Tuning an antibody Fv against a bacterial ArsR-type protein

Our target is a bacterial HTH arsR-type domain-containing protein: MVQYLSHRLDASFAALSDPTRRGVLEQLGYADASISDLAERFHMTLTGMKKHVSLLEAAGLVTTEKIGRVRICRLGRGMLDTEAAWIEQQRRIWTERFDALDAIVQELKQGDTQ

Our starting antibody Fv, numbered sequentially along each chain, is: VH: QVQLQESGPGLVKPSETLSLTCTVSGFSIRSADLHWVRQAPGKGLEWLGVIRFAENIRYNTPFTSRLTISVDTSKNQFSLKLSSVTAADTAVYYCARLEAFILKHWGQGTLVTVSS VL: EIVLTQSPDFQSVTPKEKVTITCRASQSVGDYLHWYQQKPDQSPKLLIKHATTLNSGIPSRFSGSGSGTDFTLTINSLEAEDAATYYCQQLSPRGITFGQGTKLEIK

The two are predicted to dock like this:
């Protein structure tokens, strides 16, 4: 059972939890590439790379297009916006909680001196 | 077999437009990541730009105002136009194909001289 | 722009000697650094891919090392046919740059 209600976010973080899939995204930041180019770069079978690309595409992190006998992969247009927004919201909440704790600690220290 | 061949005029007058074509065979230009690179006589290699999969174009920053890369998918060709040329643009011009993130296949190059 | 600076610009070398050519990147390129050999009137020929991997058909006297910003091409026992100009090349999201080249001559 997921702790949050977004199926999109579940798929994104599951896809990002793998070092190969993160590496594929980094490579696609350098240039669009065929699945066979990616398989060669990562020293794996075409079938293995197809599985990784499929998970990334299902999560919306990449898109693919077949041109002739070649399937080209590109970064998805979402720019990790949903993922980044959730992370930034958590960072803001965490910062507020730790700032509140720091204020209490400083108040206790100053009360001791008085 | 993968082949790239540059063609175009070997002599261009200053202030005019340099125009070259790269004809490719053994693959479809729509499925390829294709680059232009030049080399002035006695100098190093200089990247000019790329067209990816017949759609996505990027130019090296110094050339953004003068360089145009275009494609003719029906002829399996891509082209370079460099406007307002000077003697500094005299060079051997190469087309090249990126494979697995490496410029693996190169044309033989064509010398273009900018002179009156 | 990522600038690649090679050293030396030129070296006159004796056959059988070890030659070391360096390439320094102005910012990290990871292992997206490749080495090419170019003989007069020829297109560049790929030697080393991804900093350390010898390209198919290239003699084992060639090797590459490094990652990030500092890279080295080594020729362990120079042969006369190795007289050429050598370039490092990076690929980044902003595009491609080449080092200025290192010319090796036999003497």
């Amino acid at each position: 059972m997921v702790q949050y209600l977004s199926h999109r976010l579940d798929a994104s973080f599951a896809a990002l939890s793998d070092p190969t899939r993160r590496g594929v995204l980094e490579q696609l930041g350098y240039a669009d590439a065929s699945i066979s180019d990616l398989a060669e770069r990562f020293h794996m079978t075409l079938t293995g790379m197809k599985k990784h690309v499929s998970l990334l595409e299902a999560a919306g992190l990449v898109t693919t297009e077949k041109i002739g006998r070649v399937r080209i992969c590109r970064l998805g247009r979402g720019m990790l916006d949903t993922e980044a927004a959730w992370i930034e919201q958590q960072r803001r909440i965490w910062t507020e909680r730790f700032d509140a704790l720091d204020a209490i600690v400083q108040e206790l220290k100053q009360g001791d001196t008085q | 077999q993968v082949q790239l061949q540059e063609s175009g005029p070997g002599l261009v007058k200053p202030s005019e437009t340099l125009s070259l074509t790269c004809t490719v065979s053994g693959f479809s230009i729509r499925s390829a990541d294709l680059h232009w690179v030049r080399q002035a006589p006695g100098k190093g290699l200089e990247w000019l730009g790329v067209i990816r999969f017949a759609e996505n174009i990027r130019y090296n920053t110094p050339f953004t105002s003068r360089l145009t890369i275009s494609v003719d998918t029906s002829k399996n060709q891509f082209s370079l136009k460099l406007s307002s040329v000077t003697a500094a643009d005299t060079a051997v011009y190469y087309c090249a194909r990126l494979e697995a993130f490496i410029l693996k296949h190169w044309g033989q190059g064509t010398l273009v001289t900018v002179s009156s | 722009e990522i600038v690649l600076t090679q050293s030396p610009d030129f070296q006159s070398v004796t056959p059988k000697e070890k030659v070391t050519i360096t390439c320094r990147a102005s910012q990290s390129v990871g292992d997206y650094l490749h080495w090419y050999q170019q003989k007069p009137d020829q297109s560049p020929k790929l030697l080393i891919k991804h900093a350390t991997t010898l390209n198919s058909g290239i003699p084992s006297r060639f090797s590459g090392s490094g990652s990030g910003t500092d890279f080295t091409l080594t020729i362990n026992s120079l042969e006369a046919e190795d007289a050429a100009t050598y370039y490092c090349q990076q690929l980044s999201p902003r595009g491609i740059t080449f080092g200025q080249g290192t010319k090796l001559e036999i003497k």

Every structure and every shift in binding we discuss comes from prediction, not from measurement.

We begin with heavy-chain L98I and light-chain L91G together, and the pair comes out behind the starting design in the prediction. Heavy-chain L98, in CDR-H3, has no consistent contact with the target, while light-chain L91, in CDR-L3, just grazes target Y30. The mutant cannot be placed reliably on the target. Glycine removes a side chain and may loosen its loop, but we cannot say which mutation is responsible.

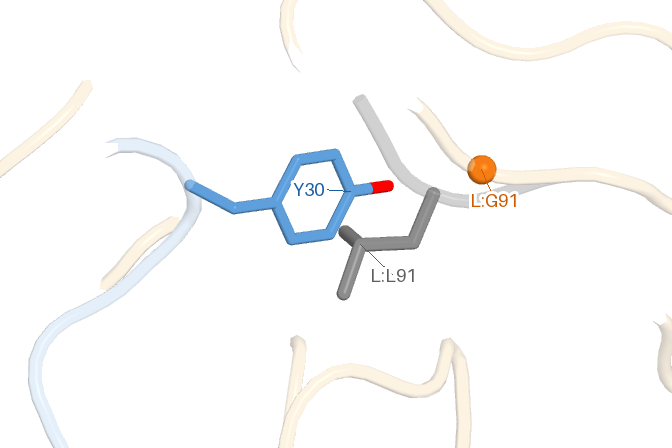
Light-chain L91G is shown near target Y30, with the old side chain gray, the new residue orange and the target's residues blue. Each close-up shows one of several predicted models, with close polar atoms joined by dashes; the discussion ignores those that don't recur across predictions.

Next is heavy-chain A100H, in CDR-H3, which is expected to reduce affinity. The alanine rests against target E40, and with histidine there is no dependable model of the complex. A histidine can hydrogen-bond to a glutamate, but it needs space to do so, and this spot may be too tight for a ring.

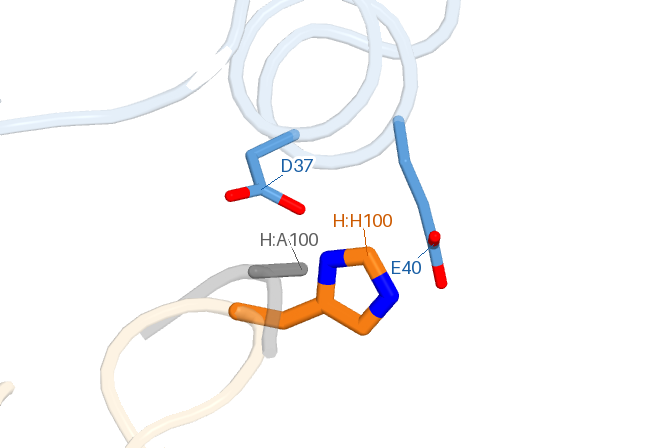
Heavy-chain A100H is shown beside target D37 and E40.

Moving to CDR-H2, we try heavy-chain R52V, and it is inferior by the score. The arginine lies against target A31, whereas the valine variant has no clear binding position. Valine is short and branches close to the backbone, so it plausibly cannot reach as far.

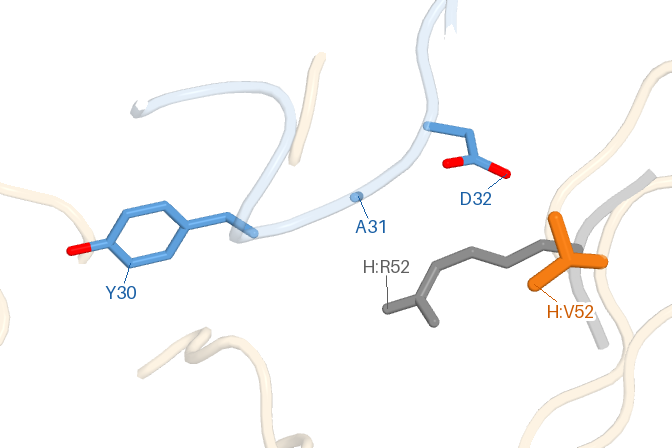
Heavy-chain R52V appears with target Y30, A31 and D32.

Heavy-chain F101L, in CDR-H3, comes out behind in the prediction. This phenylalanine nestles among target Q27, A31, A33, L38 and R41. Leucine keeps the hydrophobic character, yet the modelled complex becomes uncertain. That suggests being greasy is not enough here, and that the size and flat shape of the ring matter.

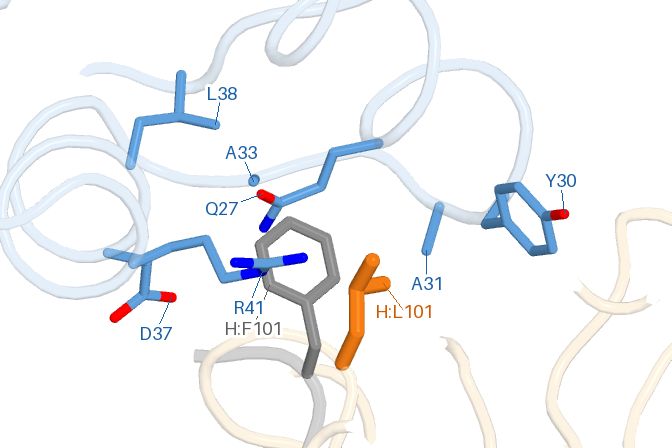
Heavy-chain F101L is drawn among target Q27, A31, A33, L38 and R41.

In CDR-H1, heavy-chain D33Y is expected to reduce affinity. The aspartate only brushes target A31 and D32, and we have no trustworthy view of where the tyrosine goes. A light contact need not mean spare room, and a large ring may crowd this target loop.

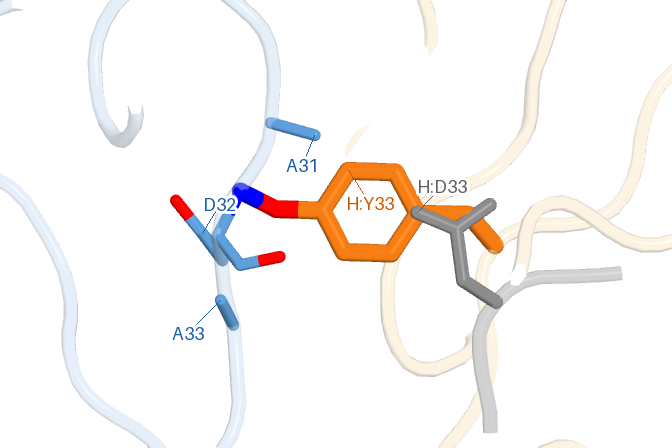
Heavy-chain D33Y is shown with target A31, D32 and A33.

Now consider heavy-chain F53Y, in CDR-H2, which comes out about level in the prediction. The phenylalanine leans on target D32 and I72. Tyrosine keeps those contacts and adds a hydrogen bond to the backbone of D32. Perhaps that bond only repays the cost of taking the hydroxyl out of water. We stay with the starting design.

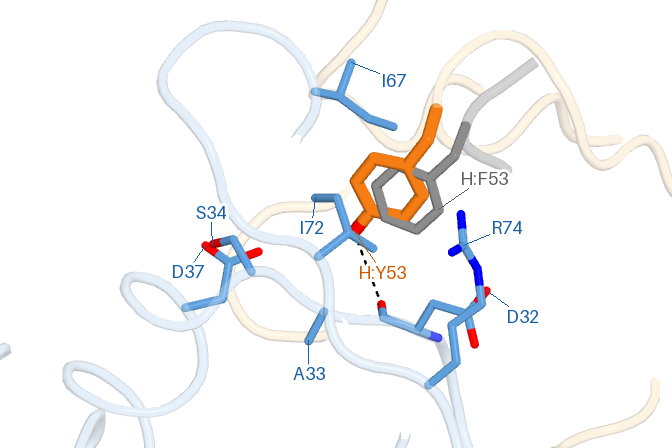
Heavy-chain F53Y appears with target residues including D32, I67, I72 and R74.

The next step, heavy-chain F101H, is inferior by the score. Phenylalanine's snug fit beside target A31, A33 and L38 gives way to a complex too uncertain to read. Histidine is flat and aromatic, but also smaller and more polar, so a ring alone does not seem to satisfy this largely nonpolar patch.

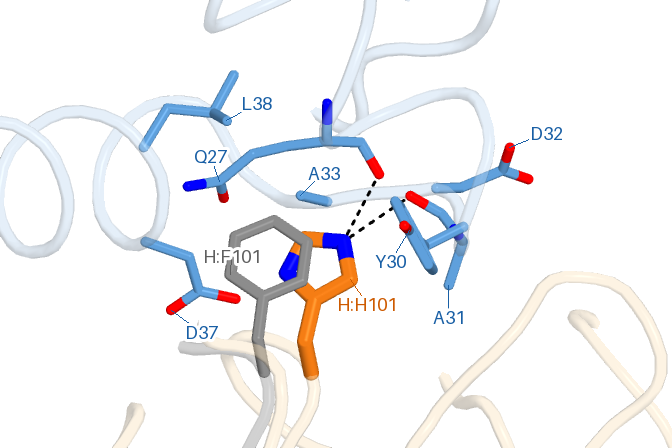
Heavy-chain F101H is shown among target Q27, A31, A33 and L38.

At the same position, heavy-chain F101D is expected to reduce affinity. No reliable arrangement emerges for this variant either. Aspartate would give up the ring's broad contact and bring a charge next to target L38, and nearby target R41 apparently cannot compensate.

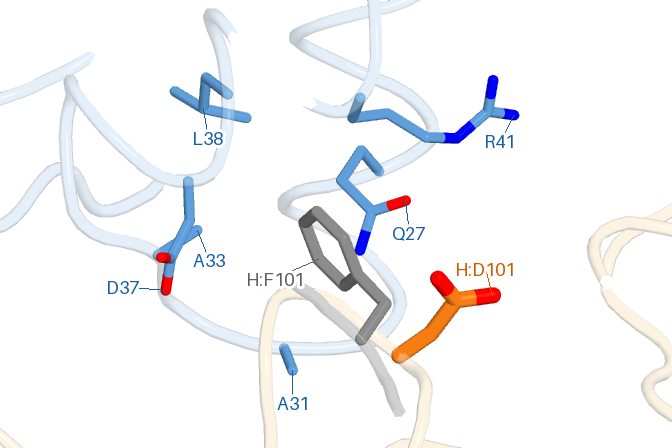
Heavy-chain F101D is drawn with target Q27, A31, A33, D37, L38 and R41.

We then combine heavy-chain R52S with heavy-chain L98H, and the design falls behind in the prediction. Of the original residues, R52 meets target A31, while L98 has no lasting partner on the target. The new contacts cannot be assigned. Serine may lack reach, or histidine may disturb the base of CDR-H3, and this step cannot separate the two.

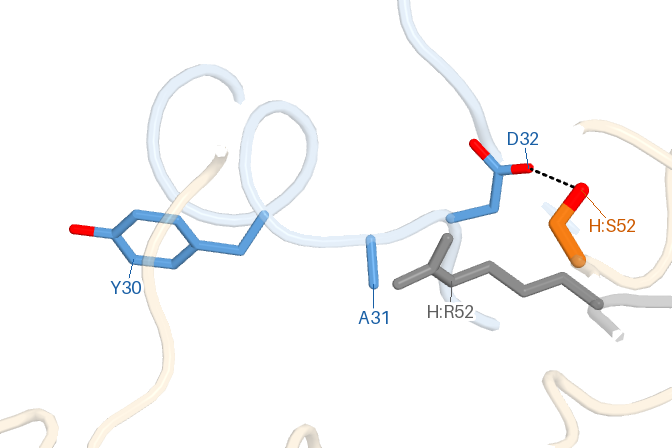
Heavy-chain R52S is shown near target Y30, A31 and D32.

Heavy-chain R52M together with light-chain S92Y is inferior by the score. The arginine touches target A31, and the serine, in CDR-L3, skims target Y30, but the mutant's placement is unresolved. Methionine offers much of arginine's length without its charged, hydrogen-bonding tip. That loss could matter, though the bulky tyrosine could equally be the cause.

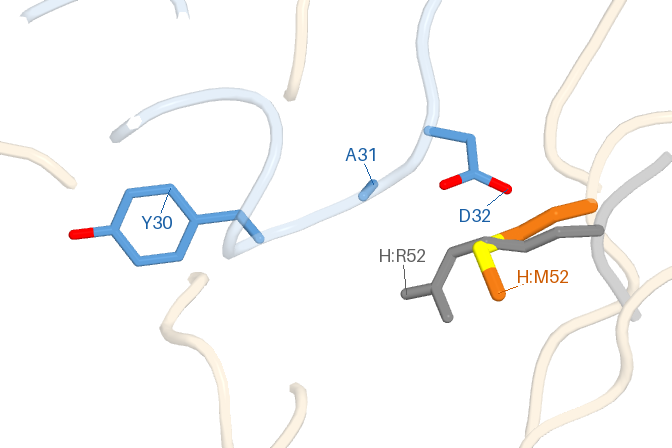
Heavy-chain R52M appears beside target Y30, A31 and D32.

Heavy-chain R30Y, in CDR-H1, comes out behind in the prediction. The arginine makes only glancing contact with target I67, and the tyrosine variant yields no convincing complex. So slight a contact does not explain the result. The best design so far is still the one we started with.

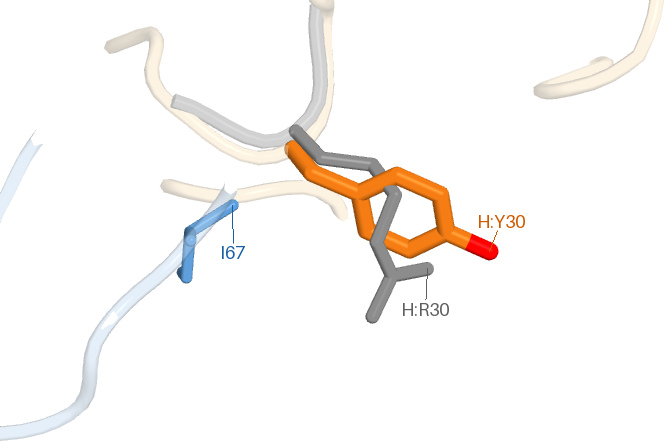
Heavy-chain R30Y is shown with target I67.

Turning to CDR-L1, light-chain Y32N is expected to enhance affinity. The tyrosine hydrogen-bonds to target Q27 and presses against both Q27 and target Y30. Asparagine keeps a hydrogen bond to Q27 and the contact with Y30, but gives up the packing against Q27. Elsewhere, heavy-chain F53 picks up a contact with target I67. One reading is that a compact amide does the same polar job while letting the antibody settle differently. This becomes the best design so far, and we carry Y32N forward.

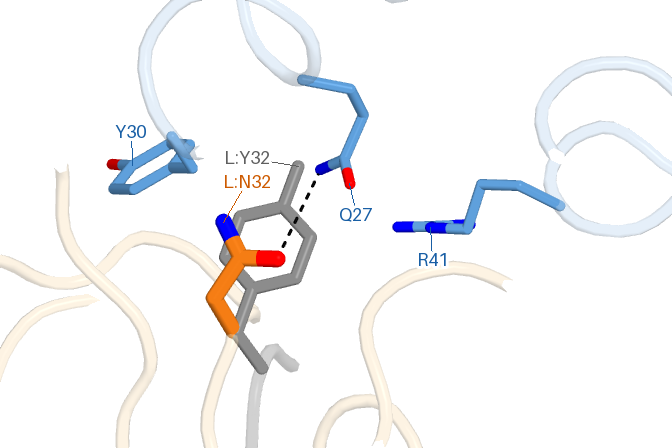
Light-chain Y32N is drawn with target Q27, Y30 and R41.

On that background, heavy-chain E55R, in CDR-H2, leaves predicted affinity essentially unchanged. The glutamate forms a salt bridge with target R74 but sits near the negative charge of target E65. Arginine reverses this, bridging to E65 while approaching the positive R74. Either way an attraction comes with a repulsion, which probably explains the tie. The best design so far stays as it is.

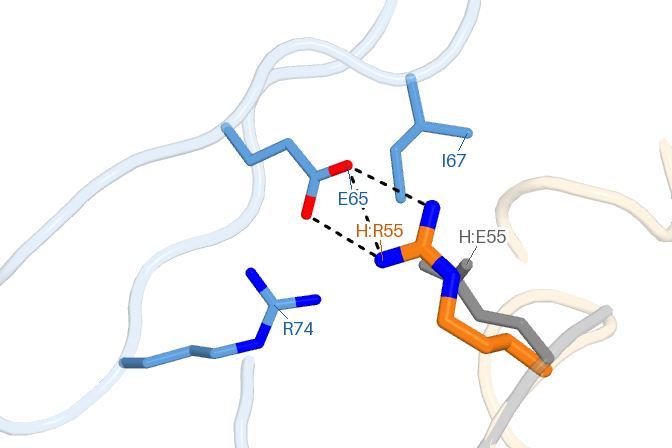
Heavy-chain E55R is shown with target E65, I67 and R74.

Now we pair heavy-chain E55R with heavy-chain E99R, and this design comes out ahead in the prediction. Position 55 makes the same exchange of partners as before. In CDR-H3, E99 sits close to the like-charged target E40, whereas R99 forms salt bridges with target D37 and E40, on an acidic stretch of helix. Since E55R alone makes little difference, the gain probably comes from turning repulsion into attraction at position 99, although we never see E99R by itself. Both mutations join the best design so far.

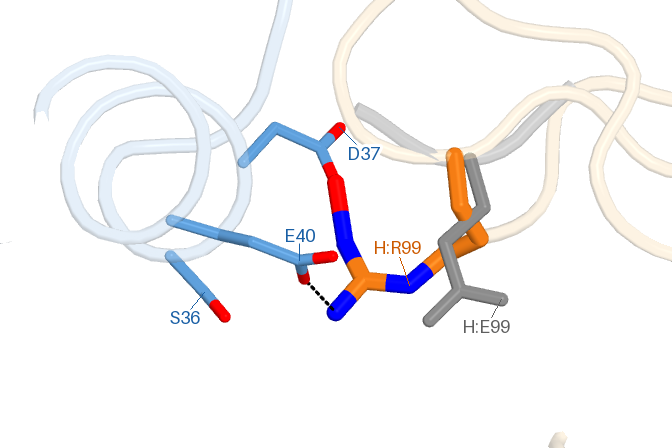
Heavy-chain E99R appears beside target S36, D37 and E40.

Next door, heavy-chain A100S is expected to reduce affinity. The alanine fits against target E40, and its backbone hydrogen-bonds to target D37. Serine gains a hydrogen bond to E40 but loses both the packing and the backbone bond. Taken with the histidine result, this suggests that a small nonpolar side chain lets the loop lie close to the helix.

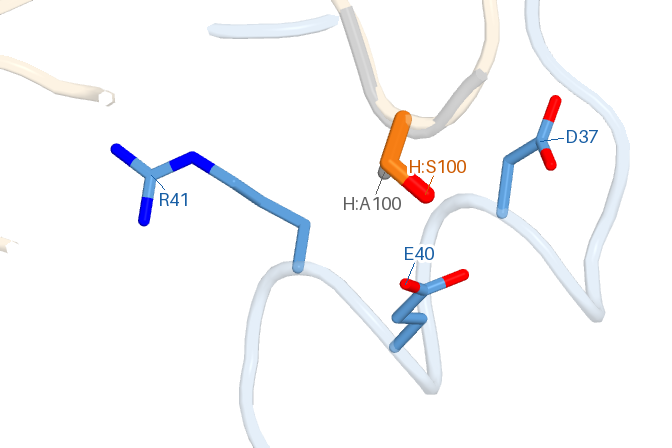
Heavy-chain A100S is shown with target D37, E40 and R41.

Back in CDR-H2, heavy-chain F53T is far superior by the score. The phenylalanine contacts target D32, I67 and I72. Threonine stays against D32 and I72, lets go of I67, and hydrogen-bonds to target D32 and R74. The neighbors respond too: heavy-chain R30 and S31 now meet target I67, and R30 gains a salt bridge with target E65. Meanwhile, heavy-chain R99 and K104 lose their salt bridges to target E40.

Recall that tyrosine also brings a hydroxyl here, with no predicted gain on the starting background. The likely advantage of threonine is that it supplies hydrogen bonds from a small side chain, allowing CDR-H1 to draw closer to the target's strands. We keep this mutation.

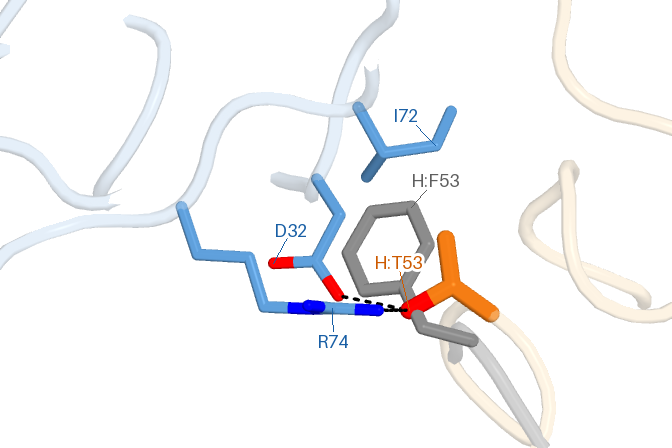
Heavy-chain F53T is shown with target D32, I72 and R74, with the old binder overlaid on the new pose.

That brings us to the best design overall, which carries light-chain Y32N and heavy-chain F53T, E55R and E99R. It comes out far ahead of the start in the prediction, and its interface is modelled with confidence.

Its sequence is: VH: QVQLQESGPGLVKPSETLSLTCTVSGFSIRSADLHWVRQAPGKGLEWLGVIRTARNIRYNTPFTSRLTISVDTSKNQFSLKLSSVTAADTAVYYCARLRAFILKHWGQGTLVTVSS VL: EIVLTQSPDFQSVTPKEKVTITCRASQSVGDNLHWYQQKPDQSPKLLIKHATTLNSGIPSRFSGSGSGTDFTLTINSLEAEDAATYYCQQLSPRGITFGQGTKLEIK

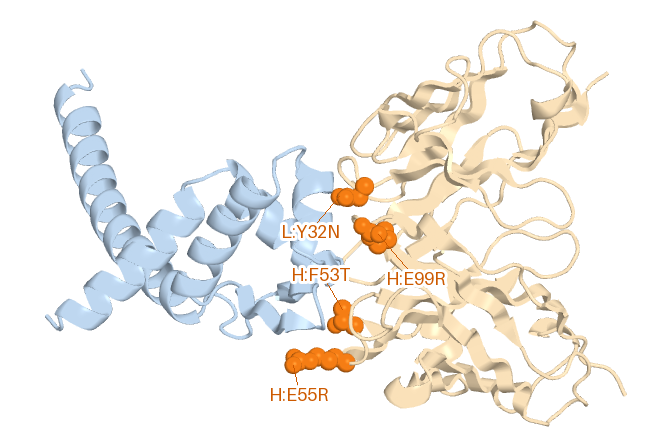
The whole final complex is shown with the target pale blue, the binder pale orange and the side chains that differ from the start as orange spheres.

So what does this target want from a binder? The predictions favor a large nonpolar ring at heavy-chain 101, where phenylalanine sits among target Q27, A31, A33, L38 and R41. Beside it they favor alanine at heavy-chain 100 and, probably, a positive charge at heavy-chain 99, facing target D37. They also favor compact hydrogen-bonding residues over the original aromatics at heavy-chain 53, where threonine engages target D32 and R74, and at light-chain 32, where asparagine engages target Q27.

Around these, the favored design matches charges: heavy-chain R30 and R55 pair with target E65, light-chain D31 with target R41, and light-chain framework residue K49 with target E40. The charge at heavy-chain 55 seems to matter little by itself. Heavy-chain R52 looks worth retaining, and in the final model it hydrogen-bonds to the backbone of target Y30, a residue cradled by light-chain N32, L91 and P93.

The predictions argue against smaller or more polar replacements for heavy-chain F101, larger or polar ones for heavy-chain A100, shortening heavy-chain R52, and tyrosine at heavy-chain 30 or 33. And they do not reward a new hydrogen bond automatically, so judge each one by the size of the side chain that brings it and the contacts it displaces.